A nanobody against PqqD, swap by swap

Our target is coenzyme PQQ synthesis protein D (PqqD) from Haloarculaceae: MGDYRDSTTVAAVEDALSTTLDGESVILHTGSGKYFGFNEVGTRIWETMQEPRSMAEITQQIETEFDVERERCRSDIESLVDELVEQDLARIVEDR

Our starting binder is this nanobody: DVQLVESGGGLVQAGGSLRVSCAASGRTLFINNMGWFRQAPGKEREFVAAISWGGGNTYYADSVKGRFTISRDSAKNTVYLQMNSLKPEDTAVYYCAAQWALTVFSPDSPEDYDYWGQGTQVTVSS

Here is the predicted structure of the unmutated complex.
């Protein structure tokens, strides 16, 4: 379980290949050979994370696109990011 | 957290029909696939049916194919199981289950489901 500040920046790993079919993501982790799936909201977050994005940016994107309250969605977004890092699909990006 | 609430169970005669439903509430923003499992007394929980969150893919256990239909109302975060041509062997507690967000695609494996309802009893009399 990671601690996420608004400024914490995350990005999808290069070894994860993805496509979207009917609003559902299918992701292959080329290193492990595992397949993963998302619903619509998870798909949108994944697409946004193809470039480094802060937790604040991701949260605002989902608030706006899905018309949900920030506090409600932030906790769920953090849980998703935790799982992505655990599965080696995403990483926390160091400042430069 | 996610709460799953089943309804629609009951007593029905063999050959009859019954429709059970499962409503998801709480942290539903990232709910992915949903499914139905069942457990008769003294037996292991077994897969019945599953549906993708978009509704395009449905999966059924061989024992229920052609008799049961799973469907989903995405606007209401609700899944339904229409059970036709019911047999005494269908008697069980029926559990709704949901996969959260990131899932390995194994619709028939209970260990891949993150949330479970308390179940609804379906009893099919001879």
């Amino acid at each position: 379980m990671g601690d996420y500040r608004d400024s914490t920046t995350v990005a999808a790993v290069e070894d994860a290949l993805s496509t979207t079919l009917d609003g559902e993501s299918v992701i292959l982790h080329t290193g492990s050979g595992k397949y993963f799936g998302f619903n619509e909201v998870g798909t949108r977050i994944w697409e946004t994370m193809q470039e480094p994005r802060s937790m604040a940016e991701i949260t605002q994107q989902i608030e706006t696109e899905f018309d949900v309250e920030r506090e409600r969605c932030r906790s769920d977004i953090e849980s998703l990011v935790d799982e992505l890092v655990e599965q080696d699909l995403a990483r926390i990006v160091e400042d430069r | 957290d996610v709460q799953l609430v089943e309804s629609g169970g009951g007593l029905v005669q063999a050959g009859g029909s019954l429709r059970v439903s499962c409503a998801a509430s709480g942290r539903t923003l990232f709910i992915n696939n949903m499914g139905w499992f069942r457990q008769a007394p003294g037996k292991e929980r077994e897969f019945v049916a599953a549906i993708s969150w978009g509704g395009g893919n449905t999966y059924y256990a061989d024992s229920v194919k052609g008799r049961f239909t799973i469907s989903r109302d995405s606007a209401k975060n609700t899944v339904y199981l229409q059970m036709n041509s019911l047999k005494p062997e269908d008697t069980a507690v029926y559990y709704c289950a949901a996969q959260w967000a990131l899932t390995v695609f194994s619709p028939d494996s209970p260990e891949d489901y993150d949330y479970w309802g308390q179940g609804t009893q379906v009893t099919v009399s001879s």

Residues are numbered sequentially along each chain, with no antibody numbering scheme. All the structures and binding outcomes here come from computation, and none from measurement.

The site on PqqD joins a strand and loop, from Lys34 to Asn39, with a helical surface that includes Val41, Asp76, Leu80 and Glu83. To one side lie the acidic Asp22 and Glu24. The nanobody's CDR1 reaches Asn39 and the helices, CDR2 sits by Glu24 and Asn39, and CDR3 lies along Phe36 to Phe38. We compare each variant with the reference, the best design so far, and every swap is in the nanobody.

We begin in CDR1 with Phe30Pro, which is expected to reduce affinity. The phenylalanine rests against the target's Val41, Gly42, Ile45, Asp76, Ile77 and Leu80, whereas the proline variant cannot be placed reliably. Proline probably covers too little of this largely hydrophobic patch, and it may also distort the loop.

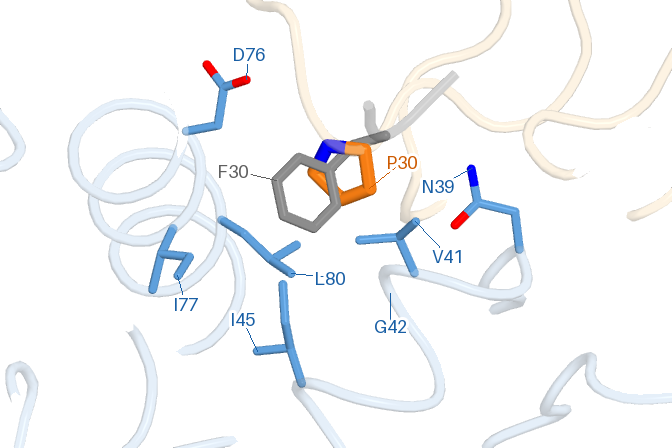
Phe30Pro near the target's Val41, Ile45 and Leu80, with the old side chain in gray, the new one in orange and target residues in blue. Throughout, dashed lines are the polar contacts of just the one model drawn; a bond that most other predictions lack is treated as absent in the text.

Trp53Tyr, in CDR2, is predicted to be neutral. Tyrosine keeps the tryptophan's contact with the target's Asn39 and adds Glu40. Either aromatic ring seems to serve on this polar surface, and the reference stays.

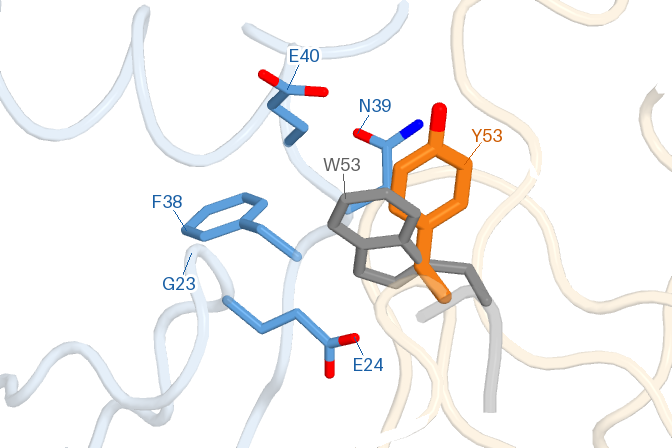
Trp53Tyr beside the target's Asn39 and Glu40.

With Phe30Leu, predicted affinity is higher. Leucine touches only Val41 and Asp76 of the phenylalanine's partners, and the binder's Arg27 stops packing against Asp76. Those losses do not explain a gain, though a smaller hydrophobic side chain may settle more easily between the helices. This becomes our reference.

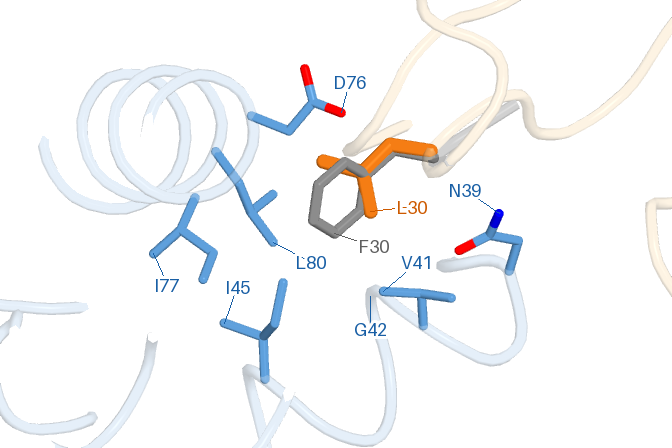
Phe30Leu among the target's Val41, Ile45, Asp76 and Leu80.

Ala101Gly, in CDR3, outperforms that reference in silico. Both residues only graze the target's Gly37, Phe38, Leu80 and Glu83, so the contacts offer no explanation. Perhaps dropping the methyl group relieves crowding or frees the backbone. We carry the glycine forward alongside Leu30.

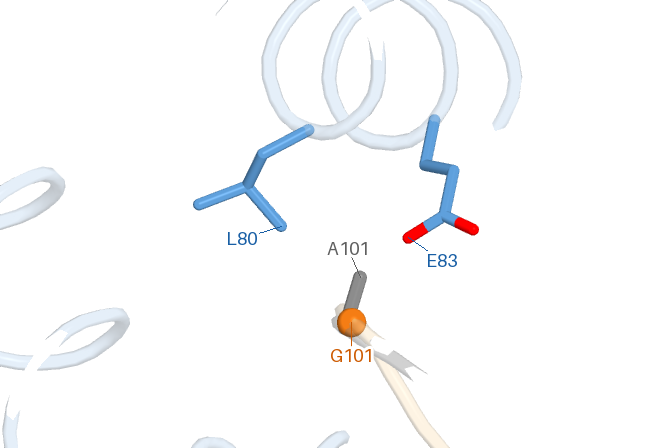
Ala101Gly near the target's Leu80 and Glu83.

Next door, Leu102Glu is predicted to be strongly deleterious. The leucine nestles among the target's Phe36, Phe38, Glu83, Leu84, Gln87 and Leu89, and makes a backbone hydrogen bond to Glu83. Glutamate yields no trustworthy binding pose, plausibly because it brings a negative charge into a greasy pocket with an acid at its edge.

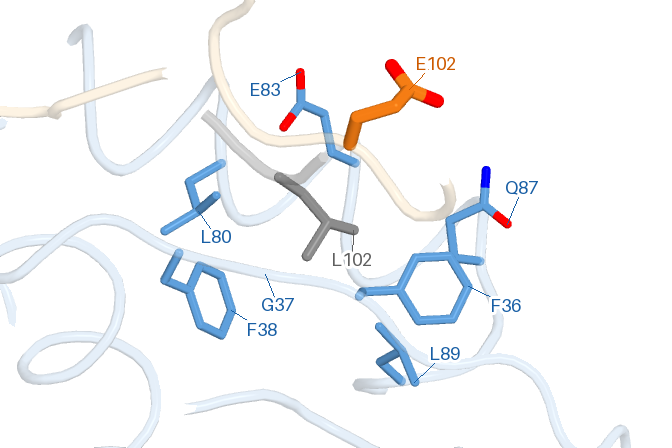
Leu102Glu laid onto the reference pose, with the target's Phe36, Phe38, Glu83 and Leu89.

The pair Ile31Leu + Gly101Asp is expected to reduce affinity sharply. In the reference, Ile31 makes a backbone hydrogen bond to the target's Asn39 and Gly101 skims Leu80 and Glu83; the variant finds no dependable placement. An aspartate near Glu83 could be both crowded and repelled, but we cannot separate the two swaps.

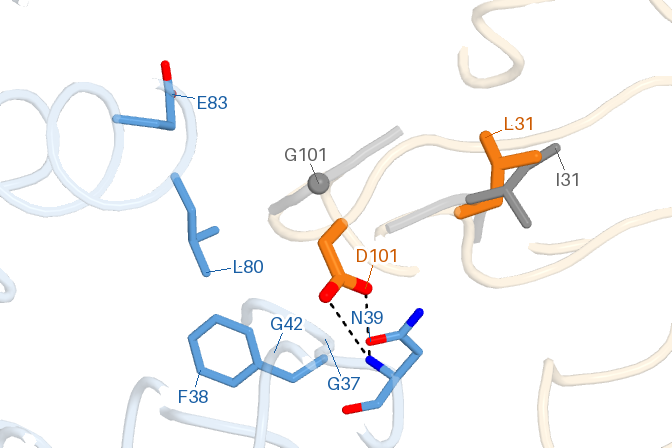
Ile31Leu + Gly101Asp with the target's Asn39, Leu80 and Glu83.

Leu29Phe + Ile31Ser underperforms in silico. Both CDR1 positions keep their backbone hydrogen bonds to the target's Asn39. Where Leu29 meets Val41, Val68, Cys73 and Asp76, phenylalanine gives up Cys73 and gains Ile62 and Phe66. The wider reach does not rescue the pair, and either swap could be responsible.

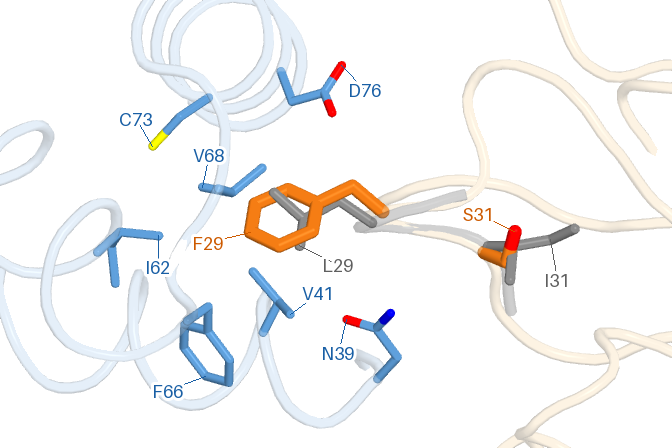
Leu29Phe + Ile31Ser with the target's Asn39, Val41, Ile62, Phe66 and Cys73.

For Leu29Pro, predicted affinity is much lower. The backbone bond to the target's Asn39 survives, but all the packing against Val41, Val68, Cys73 and Asp76 disappears. That suggests the position needs a side chain long enough to reach this hydrophobic patch.

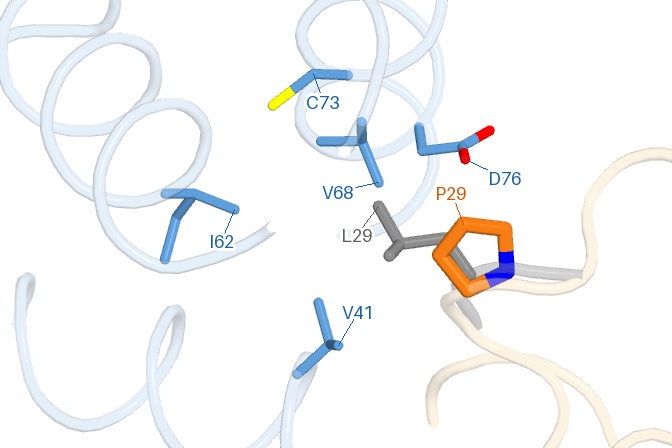
Leu29Pro facing the target's Val41, Val68, Cys73 and Asp76.

Ile31Asn is predicted to be deleterious. Both residues make the same backbone bond to the target's Asn39, so the contacts leave the loss unexplained. Isoleucine may help shape CDR1 from within.

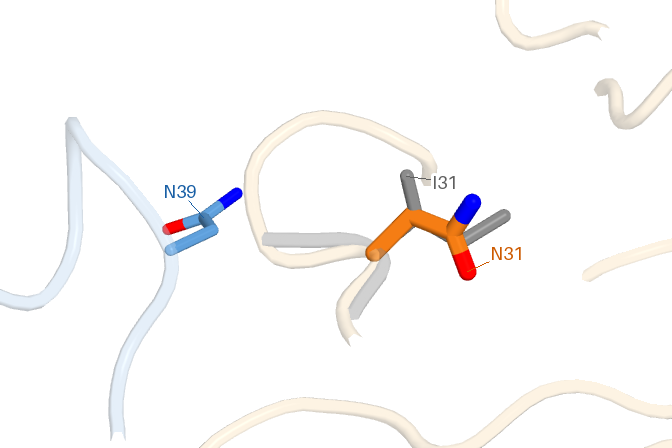
Ile31Asn beside the target's Asn39.

Gly54Ser + Val104Glu is expected to enhance affinity. In CDR2, serine hydrogen-bonds to the target's Glu24, which glycine reached through its backbone. In CDR3, glutamate keeps the valine's contact with Phe36 and adds a salt bridge to the target's Lys34. The binder's Trp53 also gains a hydrogen bond to the backbone of Phe38. Both new side chains have complementary partners, but neither can take the credit alone, and both enter the reference.

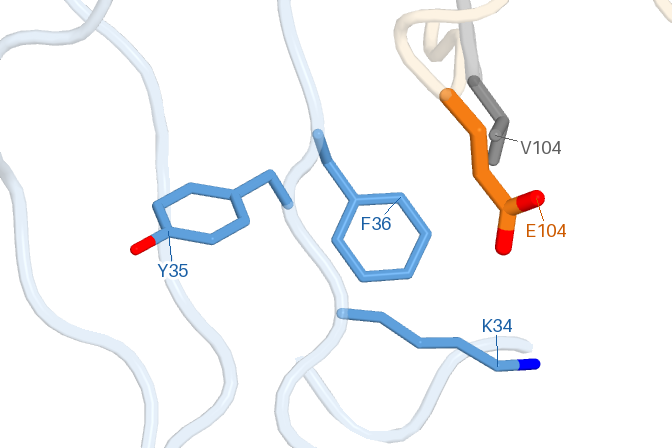
The Val104Glu swap of this pair, with the target's Lys34, Tyr35 and Phe36.

Asn57Ser, in CDR2, leaves predicted affinity about the same. Asparagine hydrogen-bonds to the target's Glu24 and the backbone of Asp22, while serine makes no lasting contact. The binder's Trp53 picks up a bond to Glu24, which may compensate. We keep Asn57.

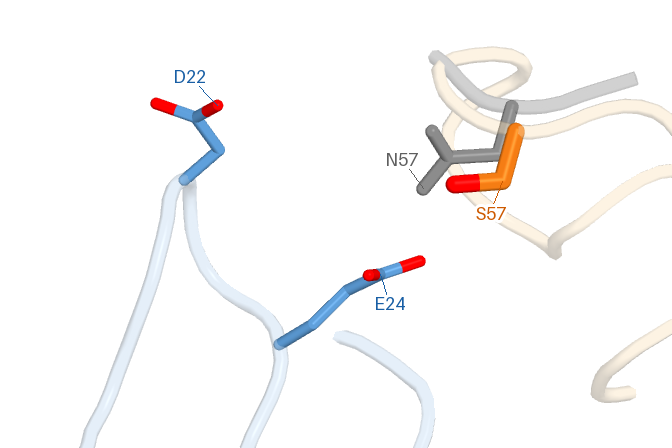
Asn57Ser near the target's Asp22 and Glu24.

Leu30Phe + Thr103Ile is expected to reduce affinity. Leu30 by now touches the target's Val41, Asp76 and Leu80, and phenylalanine again adds Gly42, Ile45 and Ile77. Isoleucine preserves the threonine's packing and backbone-to-backbone bond with Gly37, while the binder's Asn32 loses contact with Phe38. The result agrees with the earlier preference for Leu30, although Ile103 may contribute too.

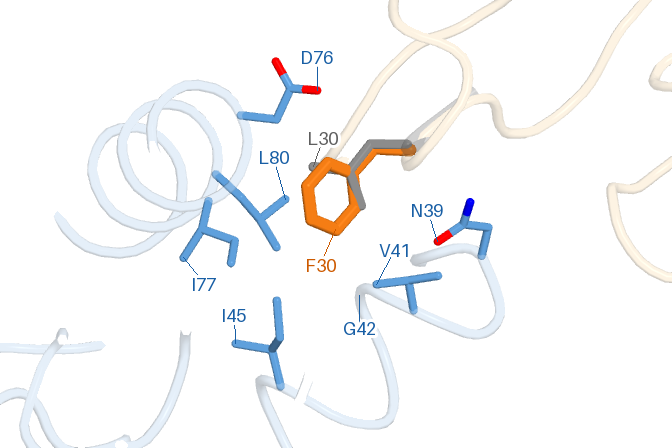
The Leu30Phe swap of this pair, with the target's Val41, Ile45, Asp76 and Leu80.

Gly101Lys underperforms badly in silico. The glycine's light contact with the target gives way to a complex that cannot be modelled with confidence. A positive charge might seem to suit the target's Glu83, yet glycine also beats alanine here, and the aspartate-containing pair fares poorly. Lack of room, or a need for glycine's flexibility, would fit all three observations.

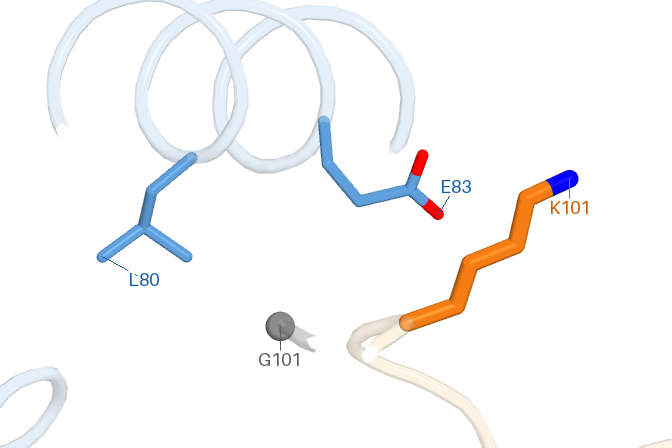
Gly101Lys near the target's Leu80 and Glu83.

Further along CDR3, Phe105Tyr is predicted to be neutral. Phenylalanine lies against the target's Val26 and Gly37; tyrosine holds Val26 and trades Gly37 for Leu21. The hydroxyl appears to be tolerated without adding anything.

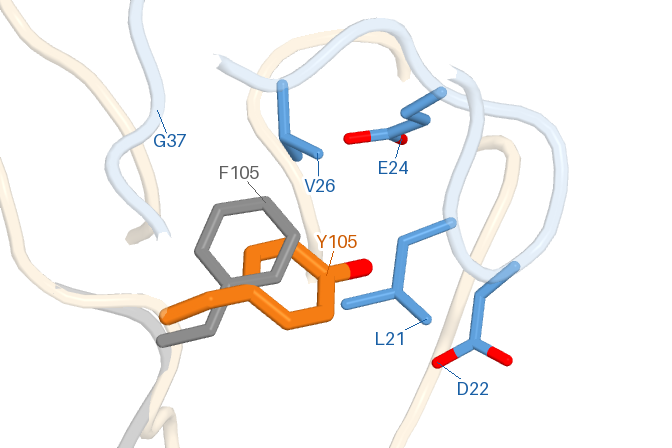
Phe105Tyr with the target's Leu21, Val26 and Gly37.

Phe105Leu performs on a par with the reference in silico. Leucine also holds the target's Val26, exchanging Gly37 for Tyr35 and Phe36. The binder's Asn32 loses its bond to the Gly37 backbone and gains contact with Asn39. An aromatic ring seems optional at position 105.

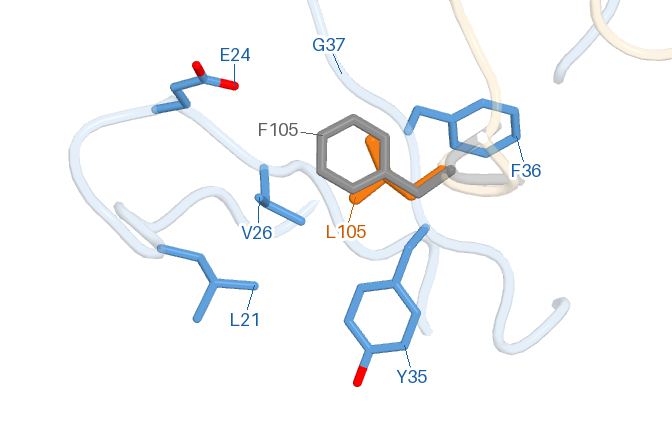
Phe105Leu with the target's Val26, Tyr35, Phe36 and Gly37.

With Leu102Pro, predicted affinity is far lower. Proline keeps the target's Phe38, Glu83 and Leu84 and gains Leu80, but no longer reaches Phe36, Gln87 or Leu89. The backbone bond to Glu83 goes too, consistent with proline having no amide hydrogen to donate. The binder's Trp100 comes away from Asp76, and its Phe105 from Val26, suggesting that much of CDR3 is disturbed.

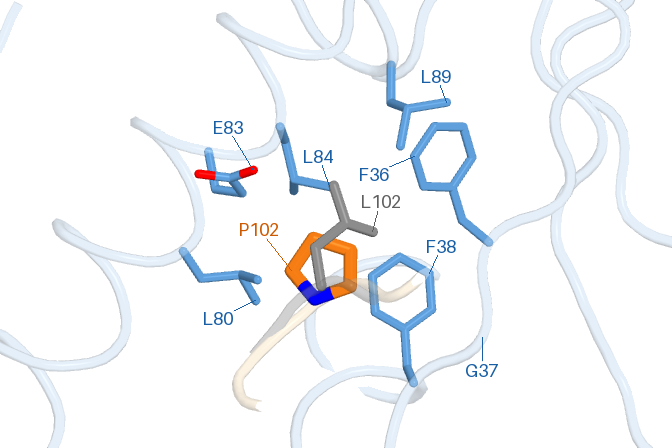
Leu102Pro among the target's Phe36, Phe38, Leu80, Glu83 and Leu89.

Phe105Met is expected to leave affinity essentially unchanged. Methionine drops the contact with the target's Gly37 and retains Val26, the partner shared by every residue tried here. Covering that valine may be enough, and Phe105 stays.

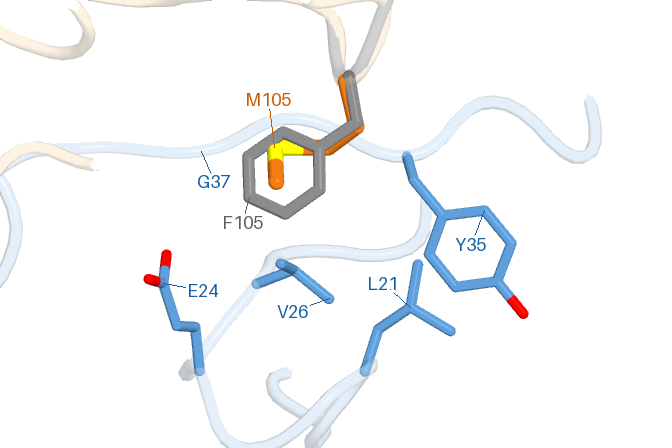
Phe105Met with the target's Val26 and Gly37.

Leu30Asn is predicted to be highly deleterious. Leucine sits against the target's Val41, Asp76 and Leu80, whereas asparagine only brushes Asn39, Val41, Gly42 and Asp76. The two are similar in size, so the likely problem is a polar amide facing a hydrophobic surface.

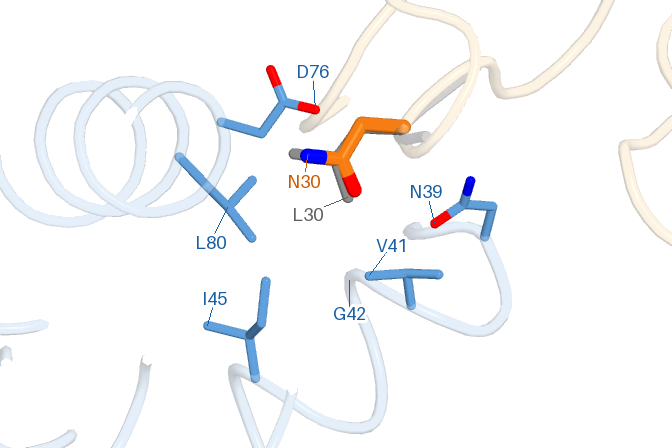
Leu30Asn near the target's Val41, Asp76 and Leu80.

The best design overall carries Phe30Leu + Gly54Ser + Ala101Gly + Val104Glu. Its predicted affinity is much higher than the starting nanobody's, with moderate confidence in the modelled interface.

Here is its sequence: DVQLVESGGGLVQAGGSLRVSCAASGRTLLINNMGWFRQAPGKEREFVAAISWSGGNTYYADSVKGRFTISRDSAKNTVYLQMNSLKPEDTAVYYCAAQWGLTEFSPDSPEDYDYWGQGTQVTVSS

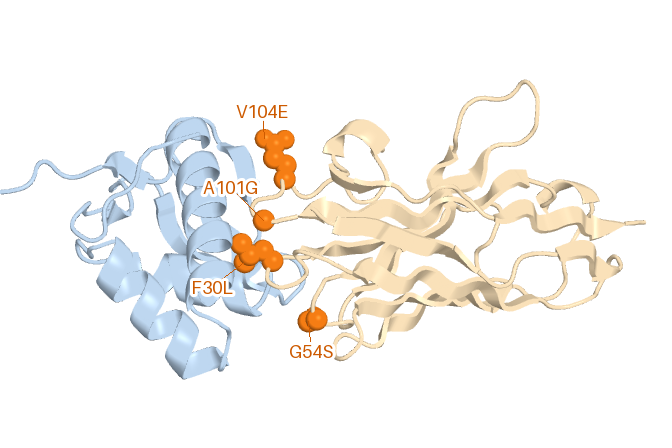
The whole final complex, with the target in pale blue, the binder in pale orange and the side chains that differ from the start as orange spheres.

So what does PqqD want from a binder? The predictions favor leucines at three hydrophobic anchors: position 29 against the target's Val41 and Val68, position 30 against Val41 and Leu80, and position 102 among Phe36, Phe38, Leu84 and Leu89. They also favor glycine at 101 and isoleucine at 31, while positions 53 and 105 accept the alternative bulky side chains tried.

Around those anchors, the favored design bonds to the target's Asn39 through the backbone of residues 29 and 31, and to Gly37 through Asn32 and Thr103. Its Arg27 pairs with the target's Asp76, and Ser54 and Glu104, supported only as a pair, meet Glu24 and Lys34. The predictions argue against proline at any anchor, asparagine at 30 or 31, glutamate at 102 and bulk at 101. On this surface they reward a side chain that fits, even when a larger one would touch more of the target.